# Nanobody variants against a bacterial HEPN domain-containing protein

The target is a bacterial HEPN domain-containing protein: MANKQNAIEWLKKGYHDLSSARLLYAADHYTDTIANDLQQAIEKILKSFLAYENREIKRTHNLIEIYELVTSHIQIEEHHVRILAIATAYHAKDRYPGPVDLPPKEQVKEVLDFGEALFSKVCGILDVDEKEII

The starting nanobody, numbered sequentially along its chain: QVQLQESGGGLVQAGGSLRLSCAASGTSISNDEMGWYRQAPGKQREWVAGITTGGSTSYADFVKGRFTISRDNAKNTVFLQMNSLKPEDTAVYYCNRSDYFTSEAEEPWGKGTQVTVSS

Predicted starting complex, target first:
């Protein structure tokens, strides 16, 4: 049973994180903060497929795991799937200070572009007008 | 309907360089993911490089570090800078709109531009 409205709620929240990452990137902000927003955005955008199907939405932050659950909706070439692995590592599970280097700005830009393309693609697949979310 | 015109090919010695252009007309390509593809005689067409609307680039392994894709949205044009050319790069080169996630190109294809690299 399709639930387009349930999917829209997840896409809205994903868009908020994506828009935050876009603004912070344009402002040359700290890349660990941008990276966290990108992981959150991609997670919510992918979970919108589970919401659309009225399926249990797992609490995982592993973007590859989520993607594997939704491959019936969207196909991503293997060399682009590596971006999901990169973004999975962006999750801020370790909020305490540590010796972790900030993600390179070029890598964060690549993930941002991926997230932008993903949002538009998912809206198209689910027949959601992007203007209604923004 | 977008019309794509490839140019800039030619004959070059191994180690040389060429710059290919893909000029679009009829509509803007600034909001499209774009790709370069090539087809050698008797082989299937293969993806070479891609560029997102945001400017992020990706490349097939066989061009690693030798080719650079870029875009100039004001000129409605995509480019492929080809350095350190090898005889194996001899092919007809095509540009097209591409699916970012699958690298699949749209139909139809243009005429392409011939690149010939001599030993």
């Amino acid at each position: 049973m399709a639930n387009k409205q349930n999917a829209i709620e997840w896409l809205k929240k994903g868009y908020h994180d994506l828009s935050s990452a876009r603004l912070l990137y344009a402002a040359d902000h700290y890349t660990d903060t941008i990276a966290n927003d990108l992981q959150q955005a991609i997670e919510k955008i992918l979970k919108s497929f589970l919401a659309y199907e009225n399926r249990e939405i797992k609490r995982t932050h592993n973007l590859i795991e989520i993607y594997e659950l939704v491959t019936s909706h969207i196909q991503i070439e293997e060399h682009h799937v590596r971006i999901l692995a990169i973004a999975t590592a962006y999750h801020a599970k370790d909020r305490y200070p540590g010796p972790v280097d900030l993600p390179p700005k070029e890598q964060v830009k690549e993930v941002l572009d991926f997230g932008e393309a993903l949002f538009s693609k998912v809206c198209g697949i689910l027949d959601v007008d992007e203007k209604e979310i923004i | 309907q977008v019309q794509l015109q490839e140019s800039g090919g030619g004959l070059v010695q191994a180690g040389g360089s060429l710059r290919l252009s893909c000029a679009a007309s009829g509509t803007s390509i600034s909001n499209d993911e774009m790709g370069w593809y090539r087809q050698a005689p008797g082989k299937q067409r293969e993806w070479v490089a891609g560029i997102t609307t945001g400017g992020s680039t990706s490349y097939a392994d066989f061009v690693k570090g030798r080719f650079t894709i870029s875009r100039d949205n004001a000129k409605n044009t995509v480019f492929l800078q080809m350095n350190s050319l090898k005889p194996e790069d001899t092919a007809v080169y095509y540009c097209n709109r591409s699916d970012y996630f699958t690298s699949e190109a749209e139909e139809p294809w243009g005429k392409g531009t011939q690149v010939t690299v001599s030993s």

All structures and binding effects here are computed predictions, presumably reasonable but not measured.

## G55F/Y100A

Binder Gly55 grazes target Asp113, while binder Tyr100 rests against target His80, Phe114 and Ala117, its backbone hydrogen-bonded to His80. Would the binder hold on more firmly with G55F/Y100A?

No, far less firmly, the prediction says. No reliable pose emerges. Losing the aromatic ring is a plausible cause, though the substitutions are not separated.

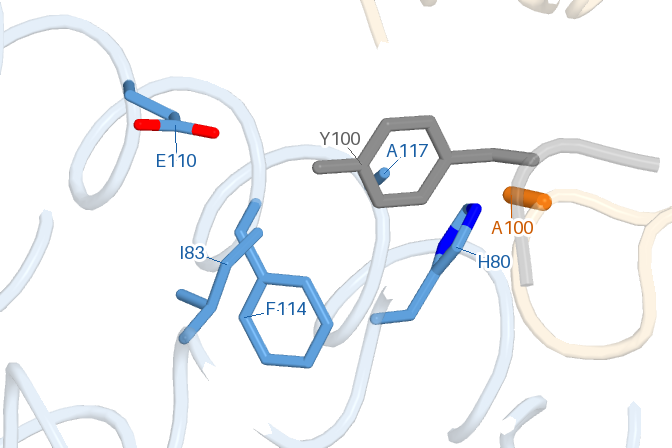
Y100A, with the old side chain gray, the new one orange, and target residues including His80, Phe114 and Ala117 blue. Dashes in these pictures mark polar contacts in a single prediction; some don't hold up in repeat predictions, and the text doesn't count them.

## S56K/Y100R

Binder Ser56 hydrogen-bonds to target Asp113, and Tyr100 covers the target's His80, Phe114 and Ala117. Tighter or looser binding after S56K/Y100R?

Far looser, as modelled, with no dependable placement. Long, charged side chains may suit neither a close polar contact nor a largely hydrophobic patch.

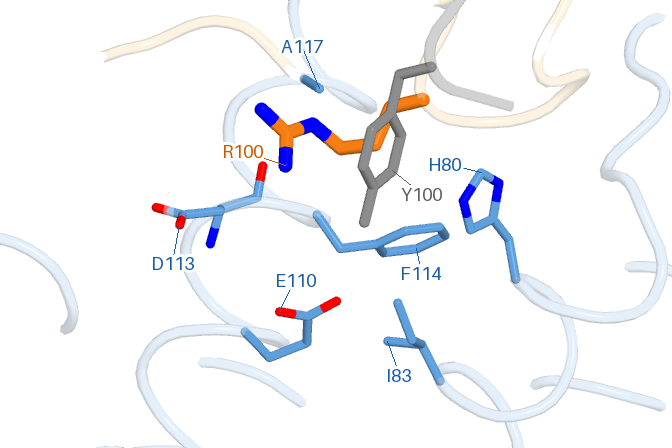
Y100R beside target His80, Asp113, Phe114 and Ala117.

## T52I/G54L

In the binder's CDR2 loop, Thr52 hydrogen-bonds to target Asp113, and the Gly54 backbone to target Lys109. Is T52I/G54L better, worse or the same for binding?

Far worse, by prediction, and the pose is uncertain. Isoleucine lacks the bonding hydroxyl, and leucine may crowd the loop; either could be responsible.

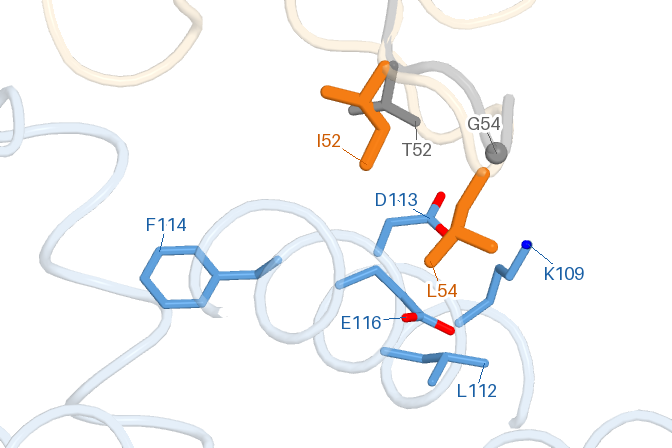
T52I/G54L laid onto the earlier pose, near target Lys109 and Asp113.

## I29S/G55K

Binder Ile29, in CDR1, makes no lasting target contact, and Gly55 only brushes target Asp113. Would I29S/G55K give a firmer hold?

Yes, a firmer one is predicted, and this variant becomes the current lead. Neither new residue touches the target consistently, so the contacts leave the gain unexplained.

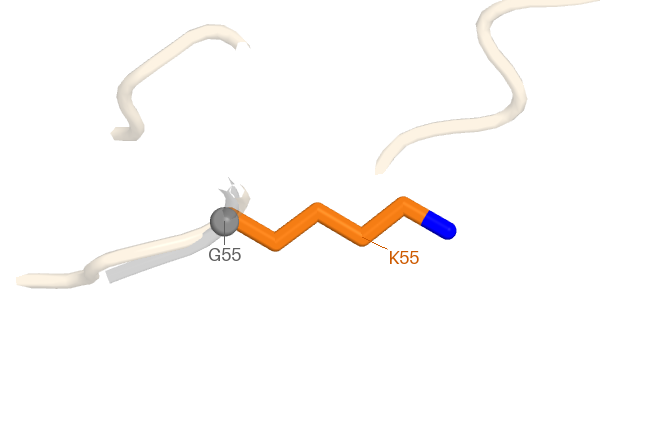
G55K, with the old binder laid onto the new pose and no target residue close enough to draw.

## S56N/F101Y

Binder Ser56 hydrogen-bonds to the backbone of target Asp113. Phe101, in CDR3, nestles among target Ile76, Phe114, Ala117, Leu118 and Lys121. Does S56N/F101Y tighten or loosen binding?

It loosens predicted binding greatly, leaving no trustworthy pose. Tyrosine's hydroxyl may be unwelcome in this greasy pocket, or asparagine may fit poorly against Asp113.

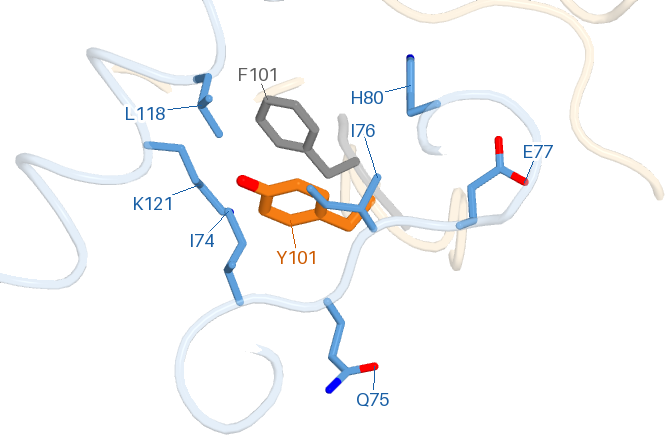
F101Y laid onto the earlier pose, near target Ile74, Ile76, Leu118 and Lys121.

## Y100W

In the current lead, Tyr100 lies against target His80 and Ala117. Is Y100W better, worse or the same?

Worse for predicted binding. Tryptophan keeps those contacts and the backbone hydrogen bond to His80, and also reaches target Phe114, so the contacts do not account for the decline.

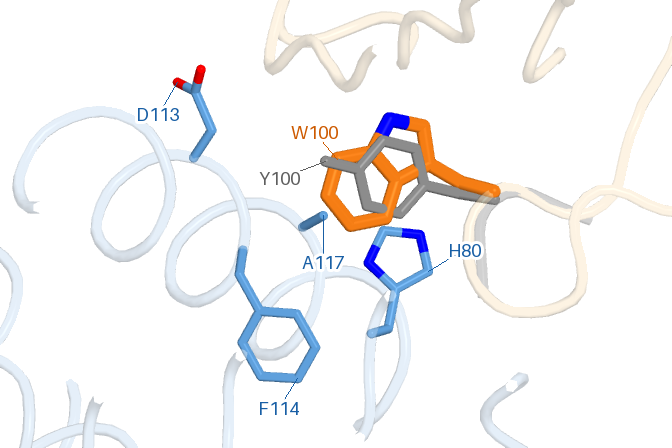
Y100W beside target His80, Asp113, Phe114 and Ala117.

## S98D

Binder Ser98, in CDR3, has no regular partner on the target. Would the binder grip more firmly with S98D?

Yes, as modelled, and S98D joins the current lead. Asp98 hydrogen-bonds to target His79 and His80, and this pairing of a carboxylate with histidines probably drives the gain.

The pose also shifts. Binder Thr52 bonds to target Asp113, and binder Ser56 meets target Lys109. Lost are the salt bridge from binder Asp99 to target Lys121, and the bonds from Ser56 and Phe101 to the target's backbone.

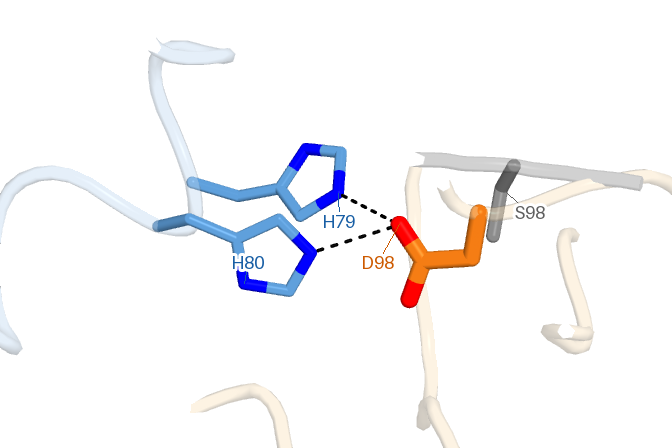
S98D beside target His79 and His80, with the old binder laid onto the new pose.

## S56N/F101Y with Asp98 present

Binder Ser56 now touches target Lys109 and bonds to Asp113, while Phe101's pocket also includes target Ile74. Tighter or looser after S56N/F101Y here?

Much looser, by prediction, again without a credible pose. The pair fares badly in both settings, though which substitution is responsible remains unknown.

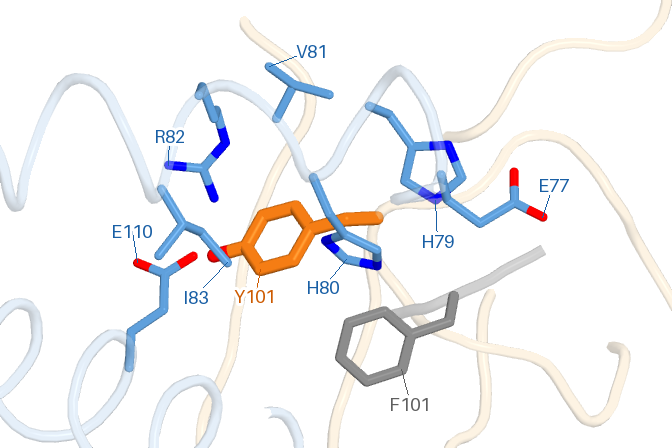
F101Y laid onto the earlier pose, with target Glu77, His79 and His80 among the residues drawn.

## Y100W with Asp98 present

Binder Tyr100 now contacts target His80, Ile83, Asp113, Phe114 and Ala117, and bonds backbone to backbone with target Glu77. How does Y100W compare with the current lead?

It is predicted to bind better and is carried forward. Tryptophan keeps the same partners, and its larger ring may fill the site better in the shifted pose. A substitution's value can depend on its neighbours.

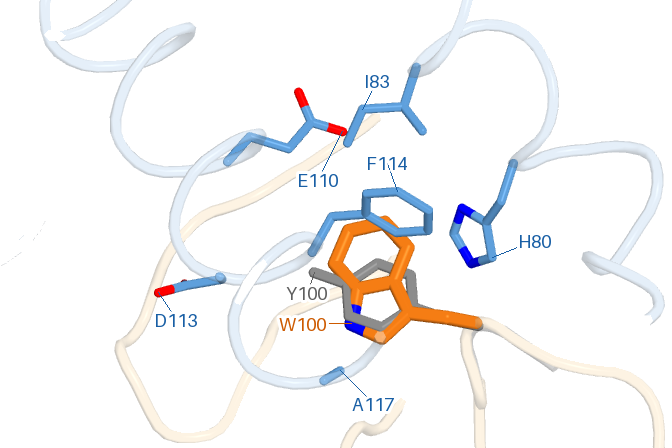
Y100W among target His80, Ile83, Asp113, Phe114 and Ala117.

## T53I

Binder Thr53, in CDR2, makes no persistent target contact. Would T53I strengthen the hold?

No, the expected hold is about as before, and Thr53 stays. Isoleucine finds no partner either, which probably explains the indifference.

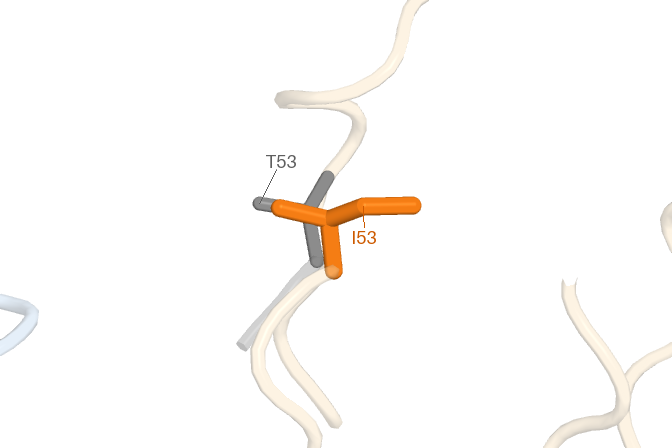
T53I, with no target residue near enough to draw.

## S28D/D32F

Neither Ser28 nor Asp32, in the binder's CDR1, steadily engages the target. Tighter or looser after S28D/D32F?

Tighter, as computed, and both enter the current lead. Neither new residue makes steady contact, but the backbone of binder Ser56 gains a hydrogen bond to target Asp113. The effect may be indirect and cannot be assigned to either substitution alone.

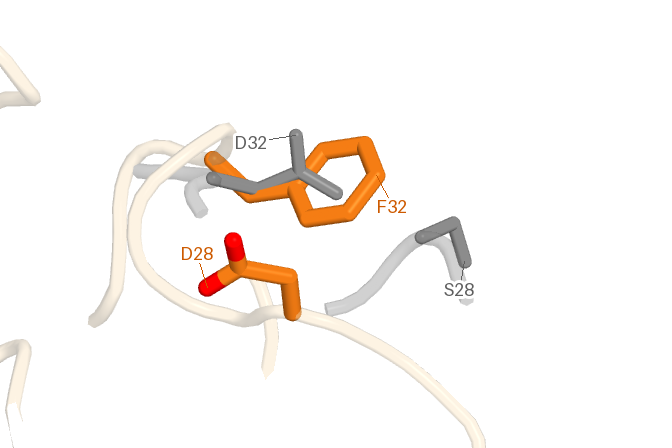
S28D/D32F, with the old binder laid onto the new pose and no target residue within drawing range.

## T57N

Binder Thr57 only skims target Glu110. Is T57N better, worse or the same?

About the same in predicted binding, so Thr57 remains. Asparagine skims Glu110 too, suggesting that this polar exchange at the rim matters little.

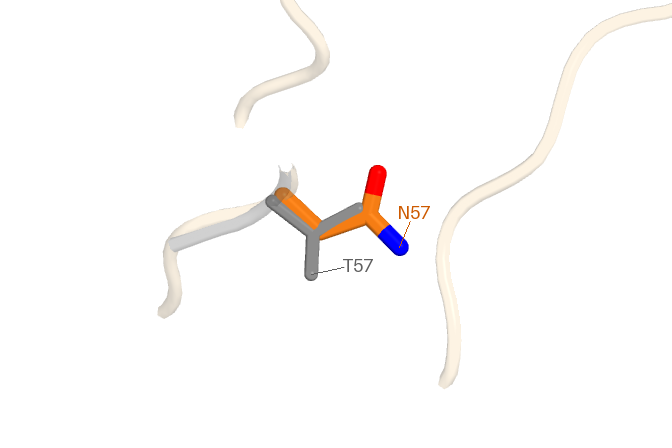
T57N, with no target residue close enough to show.

## T52N

Binder Thr52 both presses against target Asp113 and hydrogen-bonds to it. Would the binder hold more firmly with T52N?

No, far less firmly, according to the prediction. Asn52 keeps a hydrogen bond but loses the packing, and binder Ser56 loses its bonds to Asp113 and its contact with target Lys109. Threonine's compact shape and hydroxyl together seem to position this part of CDR2.

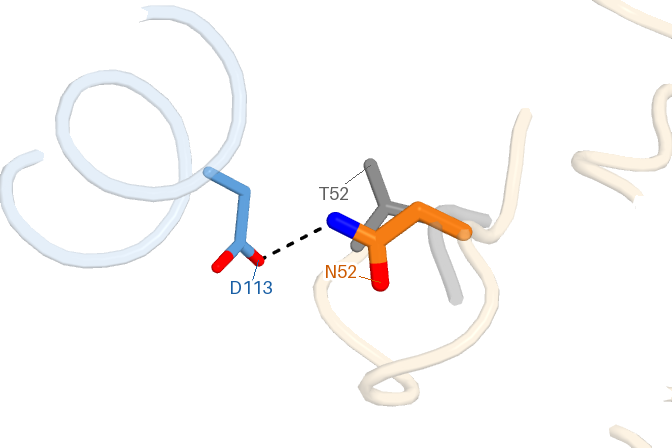
T52N beside target Asp113.

## D99Y

Binder Asp99 lightly touches target Glu77 and His80. Does D99Y tighten or loosen binding?

It loosens binding, as modelled. Tyrosine makes the same faint contacts, while binder Asp98 stops packing against target His80 and Ser56 loses its backbone bond to target Asp113. The bulkier residue may disturb how the binder sits.

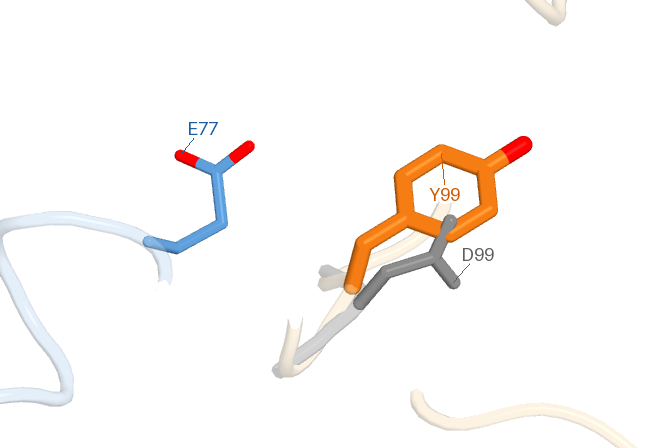
D99Y beside target Glu77.

## G54N/T57V

Binder Gly54 brushes target Lys109 and Asp113, and Thr57 grazes target Glu110. Is G54N/T57V better, worse or the same as the current lead?

Far worse in predicted binding, with no convincing pose. Both variants that replace Gly54 fare badly, hinting that the loop needs glycine's small size or flexibility, but neither isolates it.

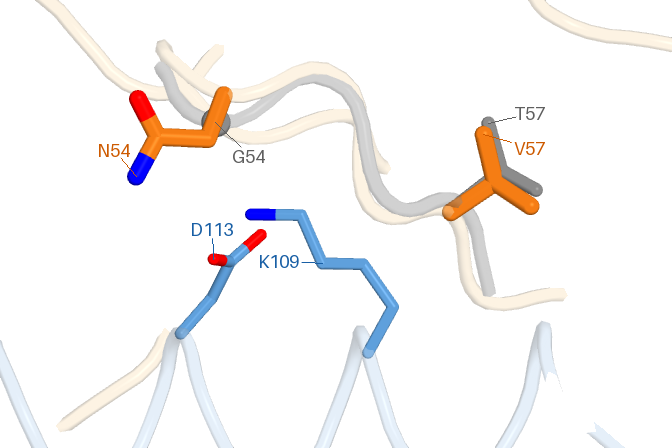
G54N/T57V laid onto the earlier pose, near target Lys109 and Asp113.

## S28D/I29S/D32F/G55K/S98D/Y100W

The best design carries these substitutions, has a confidently modelled interface and is predicted to bind far better than the start: QVQLQESGGGLVQAGGSLRLSCAASGTDSSNFEMGWYRQAPGKQREWVAGITTGKSTSYADFVKGRFTISRDNAKNTVFLQMNSLKPEDTAVYYCNRDDWFTSEAEEPWGKGTQVTVSS

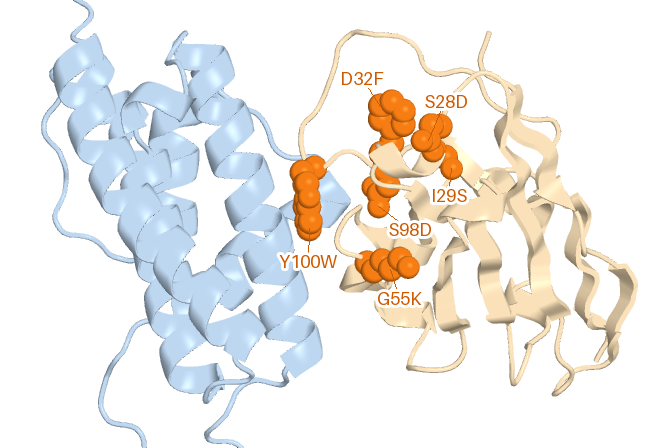
The whole final complex, with the target pale blue, the binder pale orange and the changed side chains as orange spheres.

What does this target want from a binder?

The predictions favor an aromatic CDR3 core: Trp100 against target His80, Phe114 and Ala117, and Phe101 in the pocket lined by target Ile74, Ile76, Phe114 and Leu118. They favor aspartate at binder position 98 to bond with target His79 and His80, and tryptophan beats tyrosine at 100 only with that aspartate present. Binder Trp47 also meets those histidines, while Thr102 pairs with the backbone of target Gln75.

In CDR2, the predictions favor the small hydroxyl side chains of Thr52 and Ser56 around target Asp113. Changes away from the interface can also help, for unclear reasons.

They disfavor asparagine at binder position 52 and tyrosine at 99. On the weaker evidence of paired substitutions, they also argue against replacing Gly54 or Ser56, removing the aromatic ring at 100, or adding a hydroxyl to Phe101.